Designing a minibinder against a bacterial SnoaL-like protein

The target was a bacterial SnoaL-like domain-containing protein.

Target sequence: MTQEIVMDANAYDLSQKTAEIMRRYNDVFQRHDPSALAELVAEDCVIENTVPAPDGARHAGKEACVGLWTAIATQAGTRFDIEETFVAGDRATIRWRYFMTDGNSLRGVNLMRVADGRIVEAMGYVKG

Starting binder sequence: MKKTHLEKALEKLKKVKNTSEYYKLLAKYAPYLDYDEIIKLAKKYRKKKKKGGFSKDDKSEYLN

In silico complex, binder last:
Amino acid sequence: MTQEIVMDANAYDLSQKTAEIMRRYNDVFQRHDPSALAELVAEDCVIENTVPAPDGARHAGKEACVGLWTAIATQAGTRFDIEETFVAGDRATIRWRYFMTDGNSLRGVNLMRVADGRIVEAMGYVKG
Amino acid sequence: MKKTHLEKALEKLKKVKNTSEYYKLLAKYAPYLDYDEIIKLAKKYRKKKKKGGFSKDDKSEYLN
Repeated sequence: MTQEIVMDANAYDLSQKTAEIMRRYNDVFQRHDPSALAELVAEDCVIENTVPAPDGARHAGKEACVGLWTAIATQAGTRFDIEETFVAGDRATIRWRYFMTDGNSLRGVNLMRVADGRIVEAMGYVKG
Repeated sequence: MKKTHLEKALEKLKKVKNTSEYYKLLAKYAPYLDYDEIIKLAKKYRKKKKKGGFSKDDKSEYLN
């Protein structure tokens, strides 16, 4: 019986699919090019922004999520350094440093979830 | 007298007929718009689309 092999292959395949989505997502910000977001973001996607306390601002639905990420990606003079992308199954964490136009920076992490090949959740946290 | 980039984008939004056209419009204008302007454009498109059906219970503090 191949039950054990099938379970391992499924977990590996899911993680690989998630990693490719994260690579394309990260490229949006690395290249300041939001064009992939329309394909990457689910219709029912939700973002919880890094502020304000206690929950962060909630952005629900594809248009709001793509709007927010587009605004971030196209802001001239800013830069993201991706410190790590860790993937397990349909979830990922992305650790990043964000350089603002005034030269200051902050560090954060996004908790990401995918479903059916698209981003359905992104919860953002920054160091206080 | 002179139209802003947001005013130009909103005028073109009136002619958008599908999701693909909207995202092409957004990509064209986004480099010239600030965050609040992009969110305004997105909200206007969502109302035009009517398929969103989402509640408007976003929190009052919505900046990055």

All structures and outcomes here come from computational prediction rather than measurement, and real binding may differ.

The first design changed K to E at position 59, in the binder's fourth helix, where the lysine made no lasting contact with the target. Predicted binding was essentially unchanged, and the starting design was retained. The binder shifted its placement, but E59 also stayed clear of the target, which probably explains why reversing the charge mattered so little.

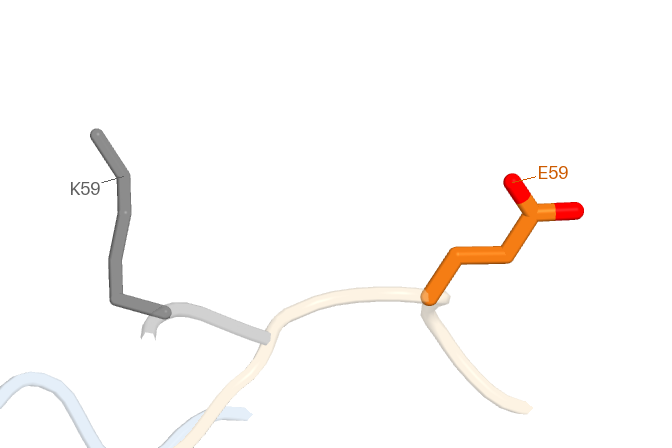
K to E at position 59, with the old side chain gray and the new one orange; no target residue, blue in these close-ups, is near enough to appear. The close-ups each come from a single predicted structure, whose polar contacts are dashed; some don't hold up in repeat predictions, and the text doesn't count them.

In the binder's second helix, Y23 rested against target residues A38, K62 and V66. Changing Y to F at position 23 was predicted to diminish binding, and the mutation was dropped. The complex no longer had a reliably modelled arrangement. Phenylalanine keeps the ring and lacks only the hydroxyl, so that polar group appeared useful beside the charged K62 and E63 of the target.

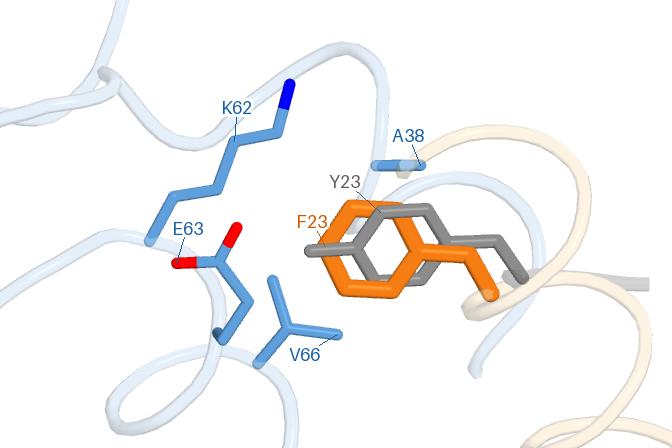
Y to F at position 23, with target residues A38, K62, E63 and V66.

One turn along the same helix, A27 had no regular partner on the target. With A changed to V at position 27, predicted binding was stronger, and this became the best design so far. The valine packed against target P34 and S35, the binder settled into a different position, and its R46 gained a hydrogen bond to the backbone of target A60. Valine's two extra methyl groups probably reached a surface that alanine was too short to cover.

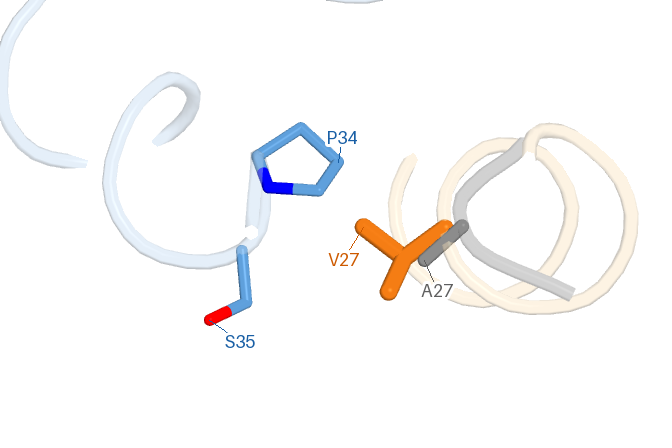
A to V at position 27, with target residues P34 and S35.

Working from the V27 binder, the next design changed I to M at position 38, in the third helix. The isoleucine lay against target G67 and A71. Predicted binding was much weaker, and the model could not place the binder with confidence. Glycine and alanine let a neighboring helix approach closely, and the longer, more flexible methionine may have fitted poorly in that narrow space.

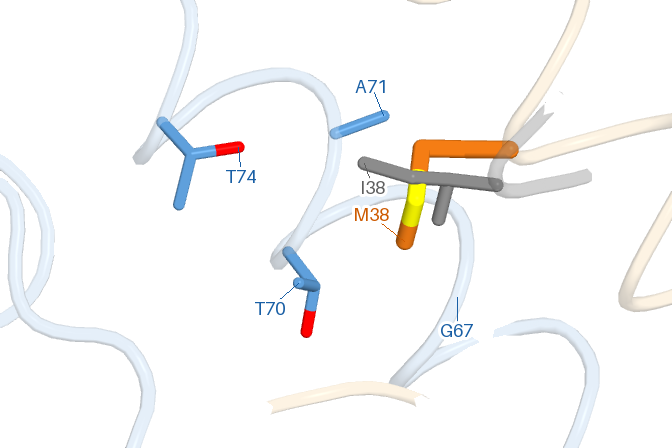
I to M at position 38, with target residues G67, T70, A71 and T74.

The same isoleucine, over target G67 and A71, was then changed from I to T at position 38. This mutation was predicted to diminish binding sharply, so isoleucine stayed. Again no dependable complex emerged. Threonine is branched like isoleucine, but it carries a hydroxyl, which would probably be costly to bury against a largely nonpolar patch.

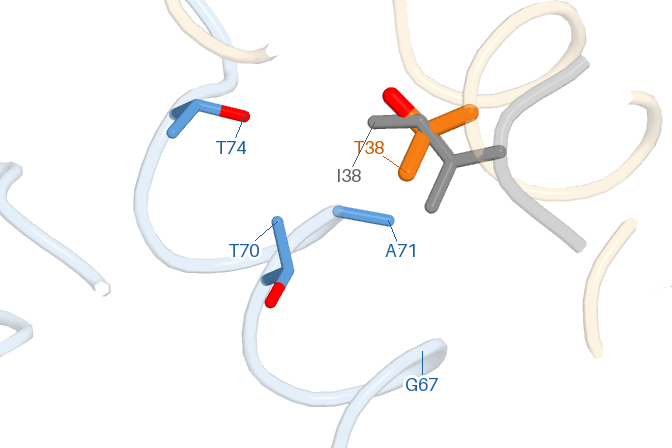
I to T at position 38, with target residues G67, T70, A71 and T74.

Another design changed T to R at position 19, a site in the second helix that had not engaged the target. The mutation was predicted to boost binding and joined V27 in the best design so far. R19 formed salt bridges with target E43 and E63, although it also came near the positively charged target K62. Binder Y23 gained a hydrogen bond to E63, and binder I39 now packed against A71. In exchange, the binder lost the contact of I38 with G67, the hydrogen bond of R46 to A60 and the salt bridge of K49 with E43. A long, positive side chain reaching two acidic residues apparently outweighed these losses and the nearby like charge.

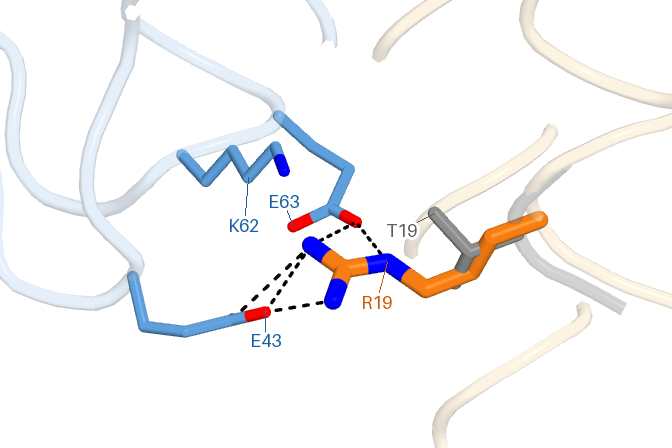
T to R at position 19, with target residues E43, K62 and E63.

Y22, also in the binder's second helix, had no persistent contact with the target. Changing Y to F at position 22 made predicted binding far weaker, and tyrosine was kept. F22 made no contact either, while binder Y23 lost its hydrogen bond to target E63 and binder I39 picked up target L68. The effect was presumably indirect, and these small changes do not fully explain its size.

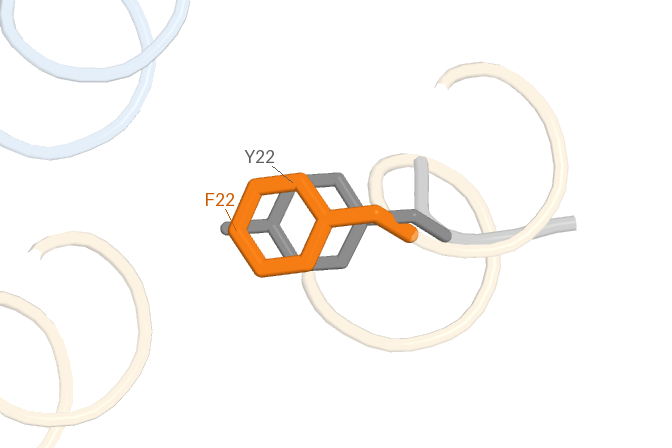
Y to F at position 22, with no target residue close enough to show.

The following design changed R to Y at position 19, replacing the arginine that paired with target E43 and E63 and sat near K62. Predicted binding fell steeply, and the binder's position became uncertain, so arginine was retained. Tyrosine is large and can form hydrogen bonds, but like the original threonine it is uncharged. The comparison suggested that positive charge was central to arginine's benefit.

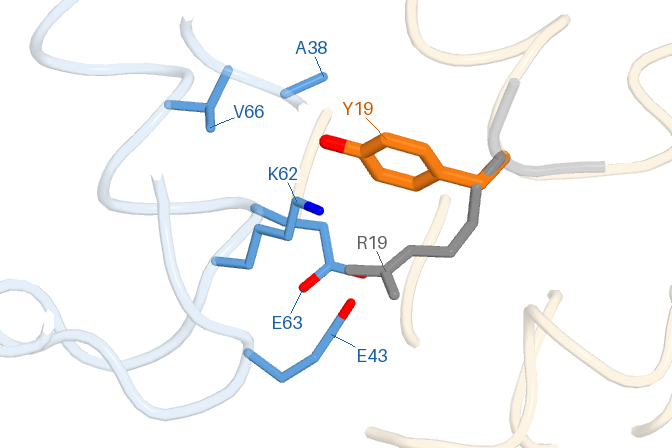
R to Y at position 19, with target residues A38, E43, K62, E63 and V66.

Binder L26, in the second helix, packed against target T70. A change from L to H at position 26 was predicted to diminish binding greatly and was discarded. The model found no convincing way to dock this variant. A flat, polar ring was probably a poor substitute for leucine's nonpolar branches against the target helix.

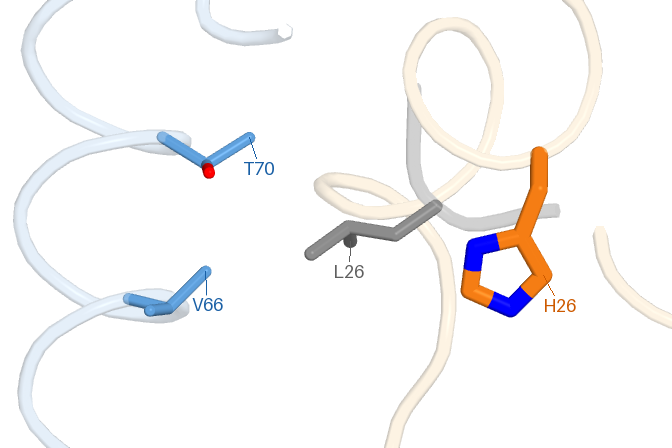
L to H at position 26, overlaid on the earlier complex, with target residues V66 and T70.

In a binder loop, D57 only grazed target A60. Changing D to S at position 57 left predicted binding about level, and the best design so far stood. Serine made no sustained contact, suggesting that the aspartate's glancing touch had contributed little.

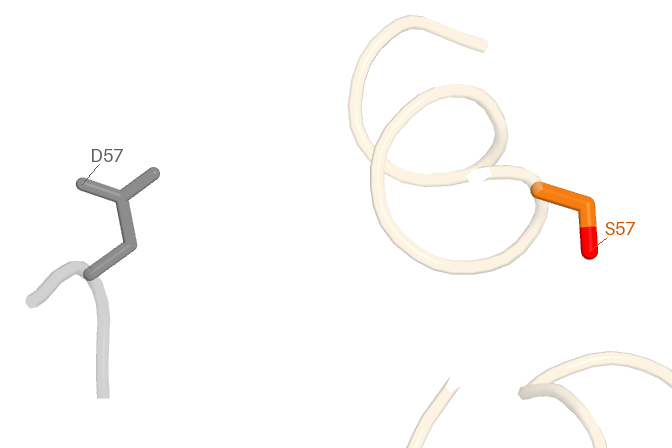
D to S at position 57, with no target residue within drawing range.

The next mutation was A to K at position 42, in the third helix, where the alanine lightly brushed target G67. Predicted binding was much weaker, and alanine stayed. No trustworthy arrangement was obtained for the lysine variant. Position 42 faced the target helix, and there was probably too little room for a long, charged side chain. A residue that makes little contact may still matter because it is small.

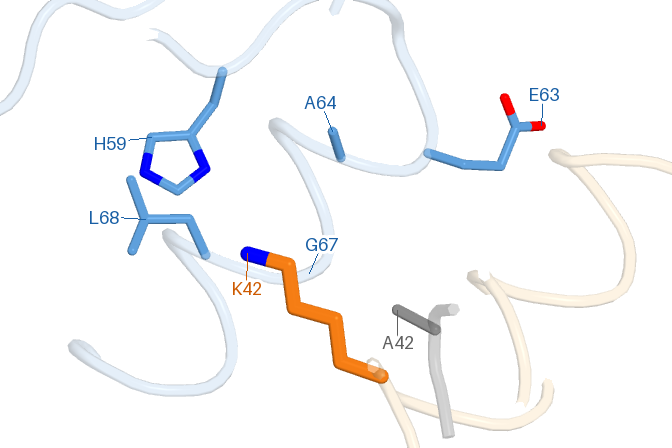
A to K at position 42, overlaid on the earlier complex, with target residues H59, E63, A64, G67 and L68.

The leucine resting on target T70 was next changed from L to I at position 26. Predicted binding dropped substantially, and the mutation was set aside. I26 still touched T70, but the binder moved. Its Y22, A30 and Y35 gained contacts with target E63, A71 and I72, respectively, while V27 left target P34 and S35, and Y23 lost its hydrogen bond to E63. Isoleucine matches leucine in size but branches closer to the backbone, so this position seemed to depend on shape as well as nonpolar character.

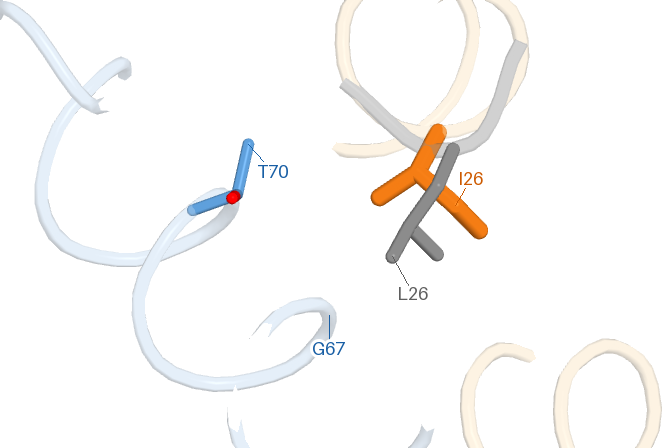
L to I at position 26, with the old binder overlaid on the new complex and target residues G67 and T70.

In the third helix, binder Y45 lay against target E63. With Y changed to F at position 45, predicted binding was weaker, so the tyrosine remained. F45 still packed against E63, and the contacts offered no clear explanation. The hydroxyl may simply have suited the charged surroundings better than a bare ring did.

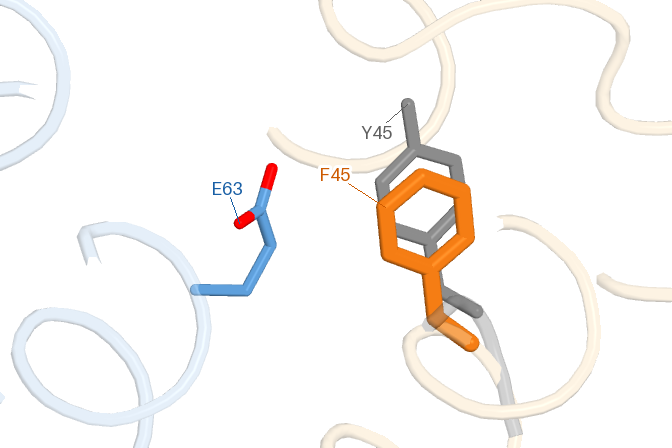
Y to F at position 45, with target residue E63.

Another design changed A to Y at position 30, where the alanine of the second helix sat against target T74. This was predicted to diminish binding severely and was not carried forward. The binder could no longer be positioned reliably. Alanine allowed the two chains to come close here, and a bulky ring probably held them apart.

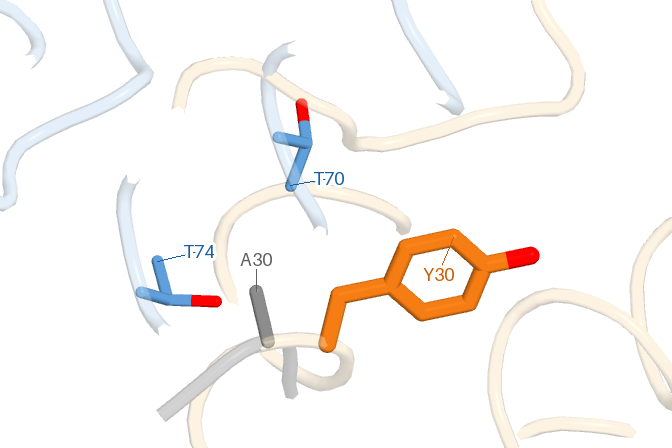
A to Y at position 30, overlaid on the earlier complex, with target residues T70 and T74.

The binder's Y62, in its fourth helix, made no stable contact with the target. Changing Y to K at position 62 had little effect on predicted binding and was not adopted. The lysine also found no partner, consistent with this helix lying outside the interface.

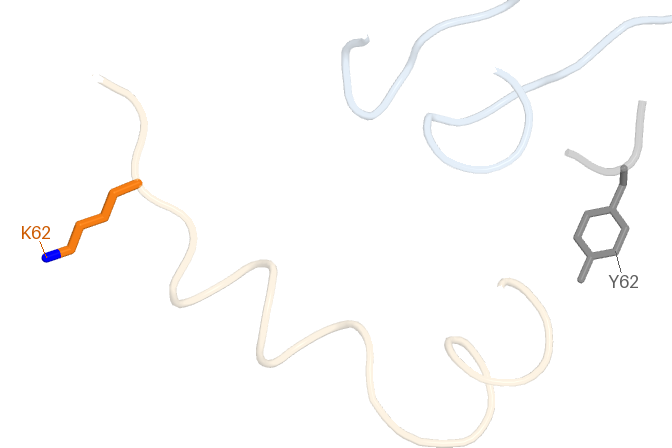
Y to K at position 62, with no target residue near enough to show.

A further design changed L to F at position 26, again replacing the leucine on target T70. Predicted binding was far weaker, with no well-defined complex, and leucine was kept. Phenylalanine is nonpolar, but its rigid ring is larger. Together with the histidine and isoleucine results, this pointed to a space that closely matched the shape of leucine.

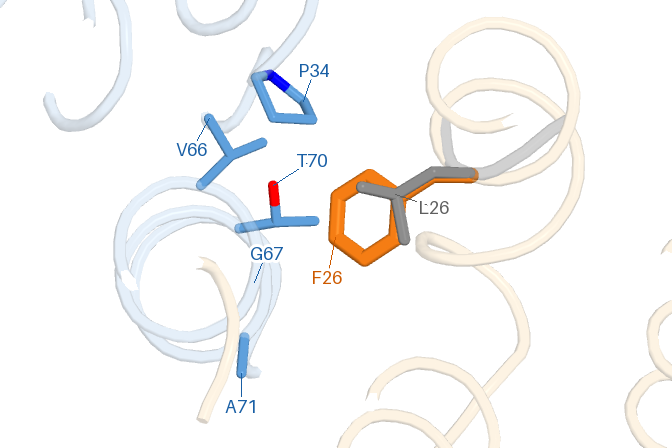
L to F at position 26, overlaid on the earlier complex, with target residues P34, V66, G67, T70 and A71.

In the best design so far, binder I38 now packed against target T70 and A71. The mutation I to V at position 38 was predicted to boost binding and was carried forward with R19 and V27. Valine preserved both contacts, and binder A30 regained a backbone hydrogen bond to target T74 that had been present in the starting design. Removing one methyl group probably let the helices settle together more closely. Valine is shorter than methionine and lacks threonine's hydroxyl, so all three substitutions fitted a preference for a compact, nonpolar residue, although the other two were tested before R19 was introduced.

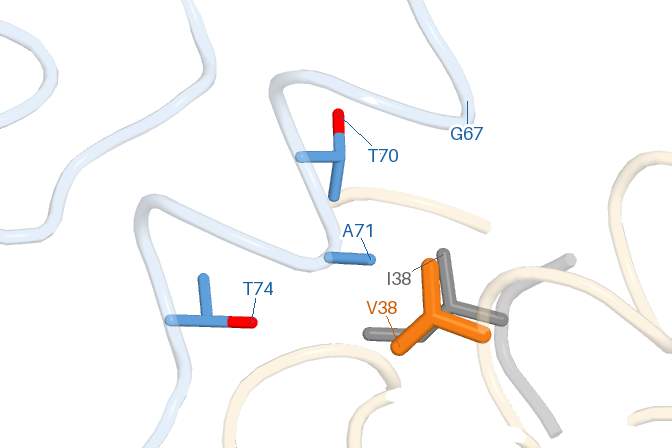
I to V at position 38, with target residues G67, T70, A71 and T74.

The V38 binder was then changed from D to E at position 58, a loop site with no consistent target contact. Predicted binding stayed much the same, and aspartate was left in place. Glutamate kept the negative charge and still did not engage the target, so little effect would be expected.

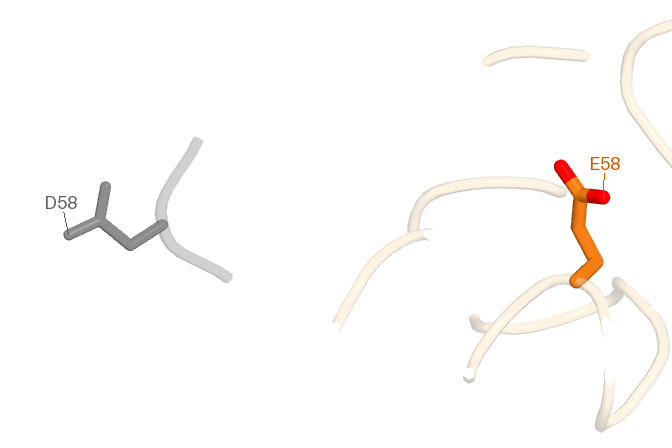
D to E at position 58, with no target residue close enough to draw.

Binder Y35, in the third helix, covered target L68, A71 and I72. Changing Y to R at position 35 was predicted to diminish binding markedly, and the mutation was rejected. The model gave no confident placement for this binder. These three target residues form a nonpolar patch, which probably suited a broad aromatic ring much better than a flexible, charged side chain.

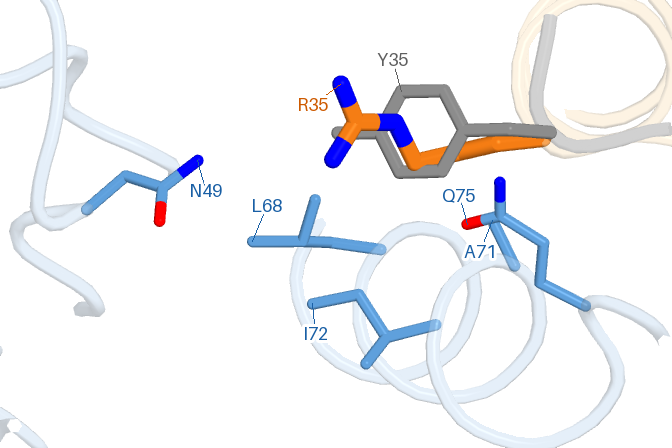
Y to R at position 35, overlaid on the earlier complex, with target residues N49, L68, A71, I72 and Q75.

The best design overall carried three mutations: T to R at position 19, A to V at position 27 and I to V at position 38. Its predicted binding was much stronger than that of the starting design, and its interface was modelled with confidence.

Final binder sequence: MKKTHLEKALEKLKKVKNRSEYYKLLVKYAPYLDYDEVIKLAKKYRKKKKKGGFSKDDKSEYLN

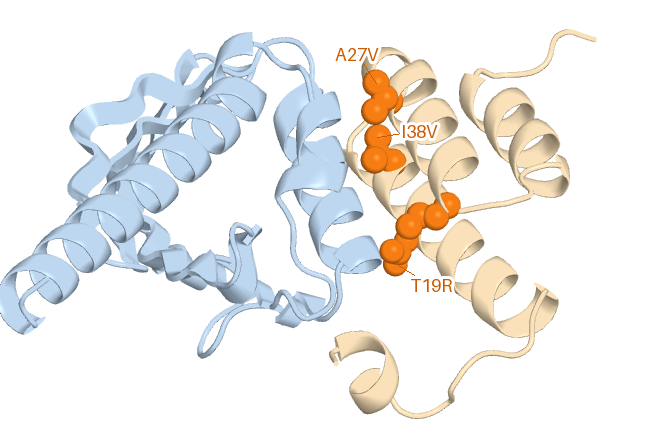
The whole final complex, with the target pale blue, the binder pale orange and the side chains that differ from the start as orange spheres.

For this target, the predictions favor a binder whose second and third helices fit closely against the target helix running from K62 to T74. At the acidic end of the site, they favor a positive arginine at binder position 19 to pair with target E43 and E63. Tyrosines at binder positions 23 and 45 also meet E63, with Y23 forming a hydrogen bond to it and covering target A38, K62 and V66. Binder R46 packs alongside, against target E63 and A64.

Across the rest of the site, the predictions favor nonpolar side chains of well-matched size and shape. These are binder L26 on target T70, V27 on P34 and S35, V38 on T70 and A71, and the ring of Y35 on L68, A71 and I72, with binder I39 also covering L68 and A71. Small alanines are favored at binder positions 30 and 42, where the chains approach closely.

The predictions argue against bulk at those two alanines, a ring or early branch at position 26, a longer or polar residue at 38, positive charge at 35, loss of charge at 19, and removal of the tyrosine hydroxyl at 22, 23 or 45. The mutations tried at binder positions 57, 58, 59 and 62, outside the main interface, made little difference to predicted binding.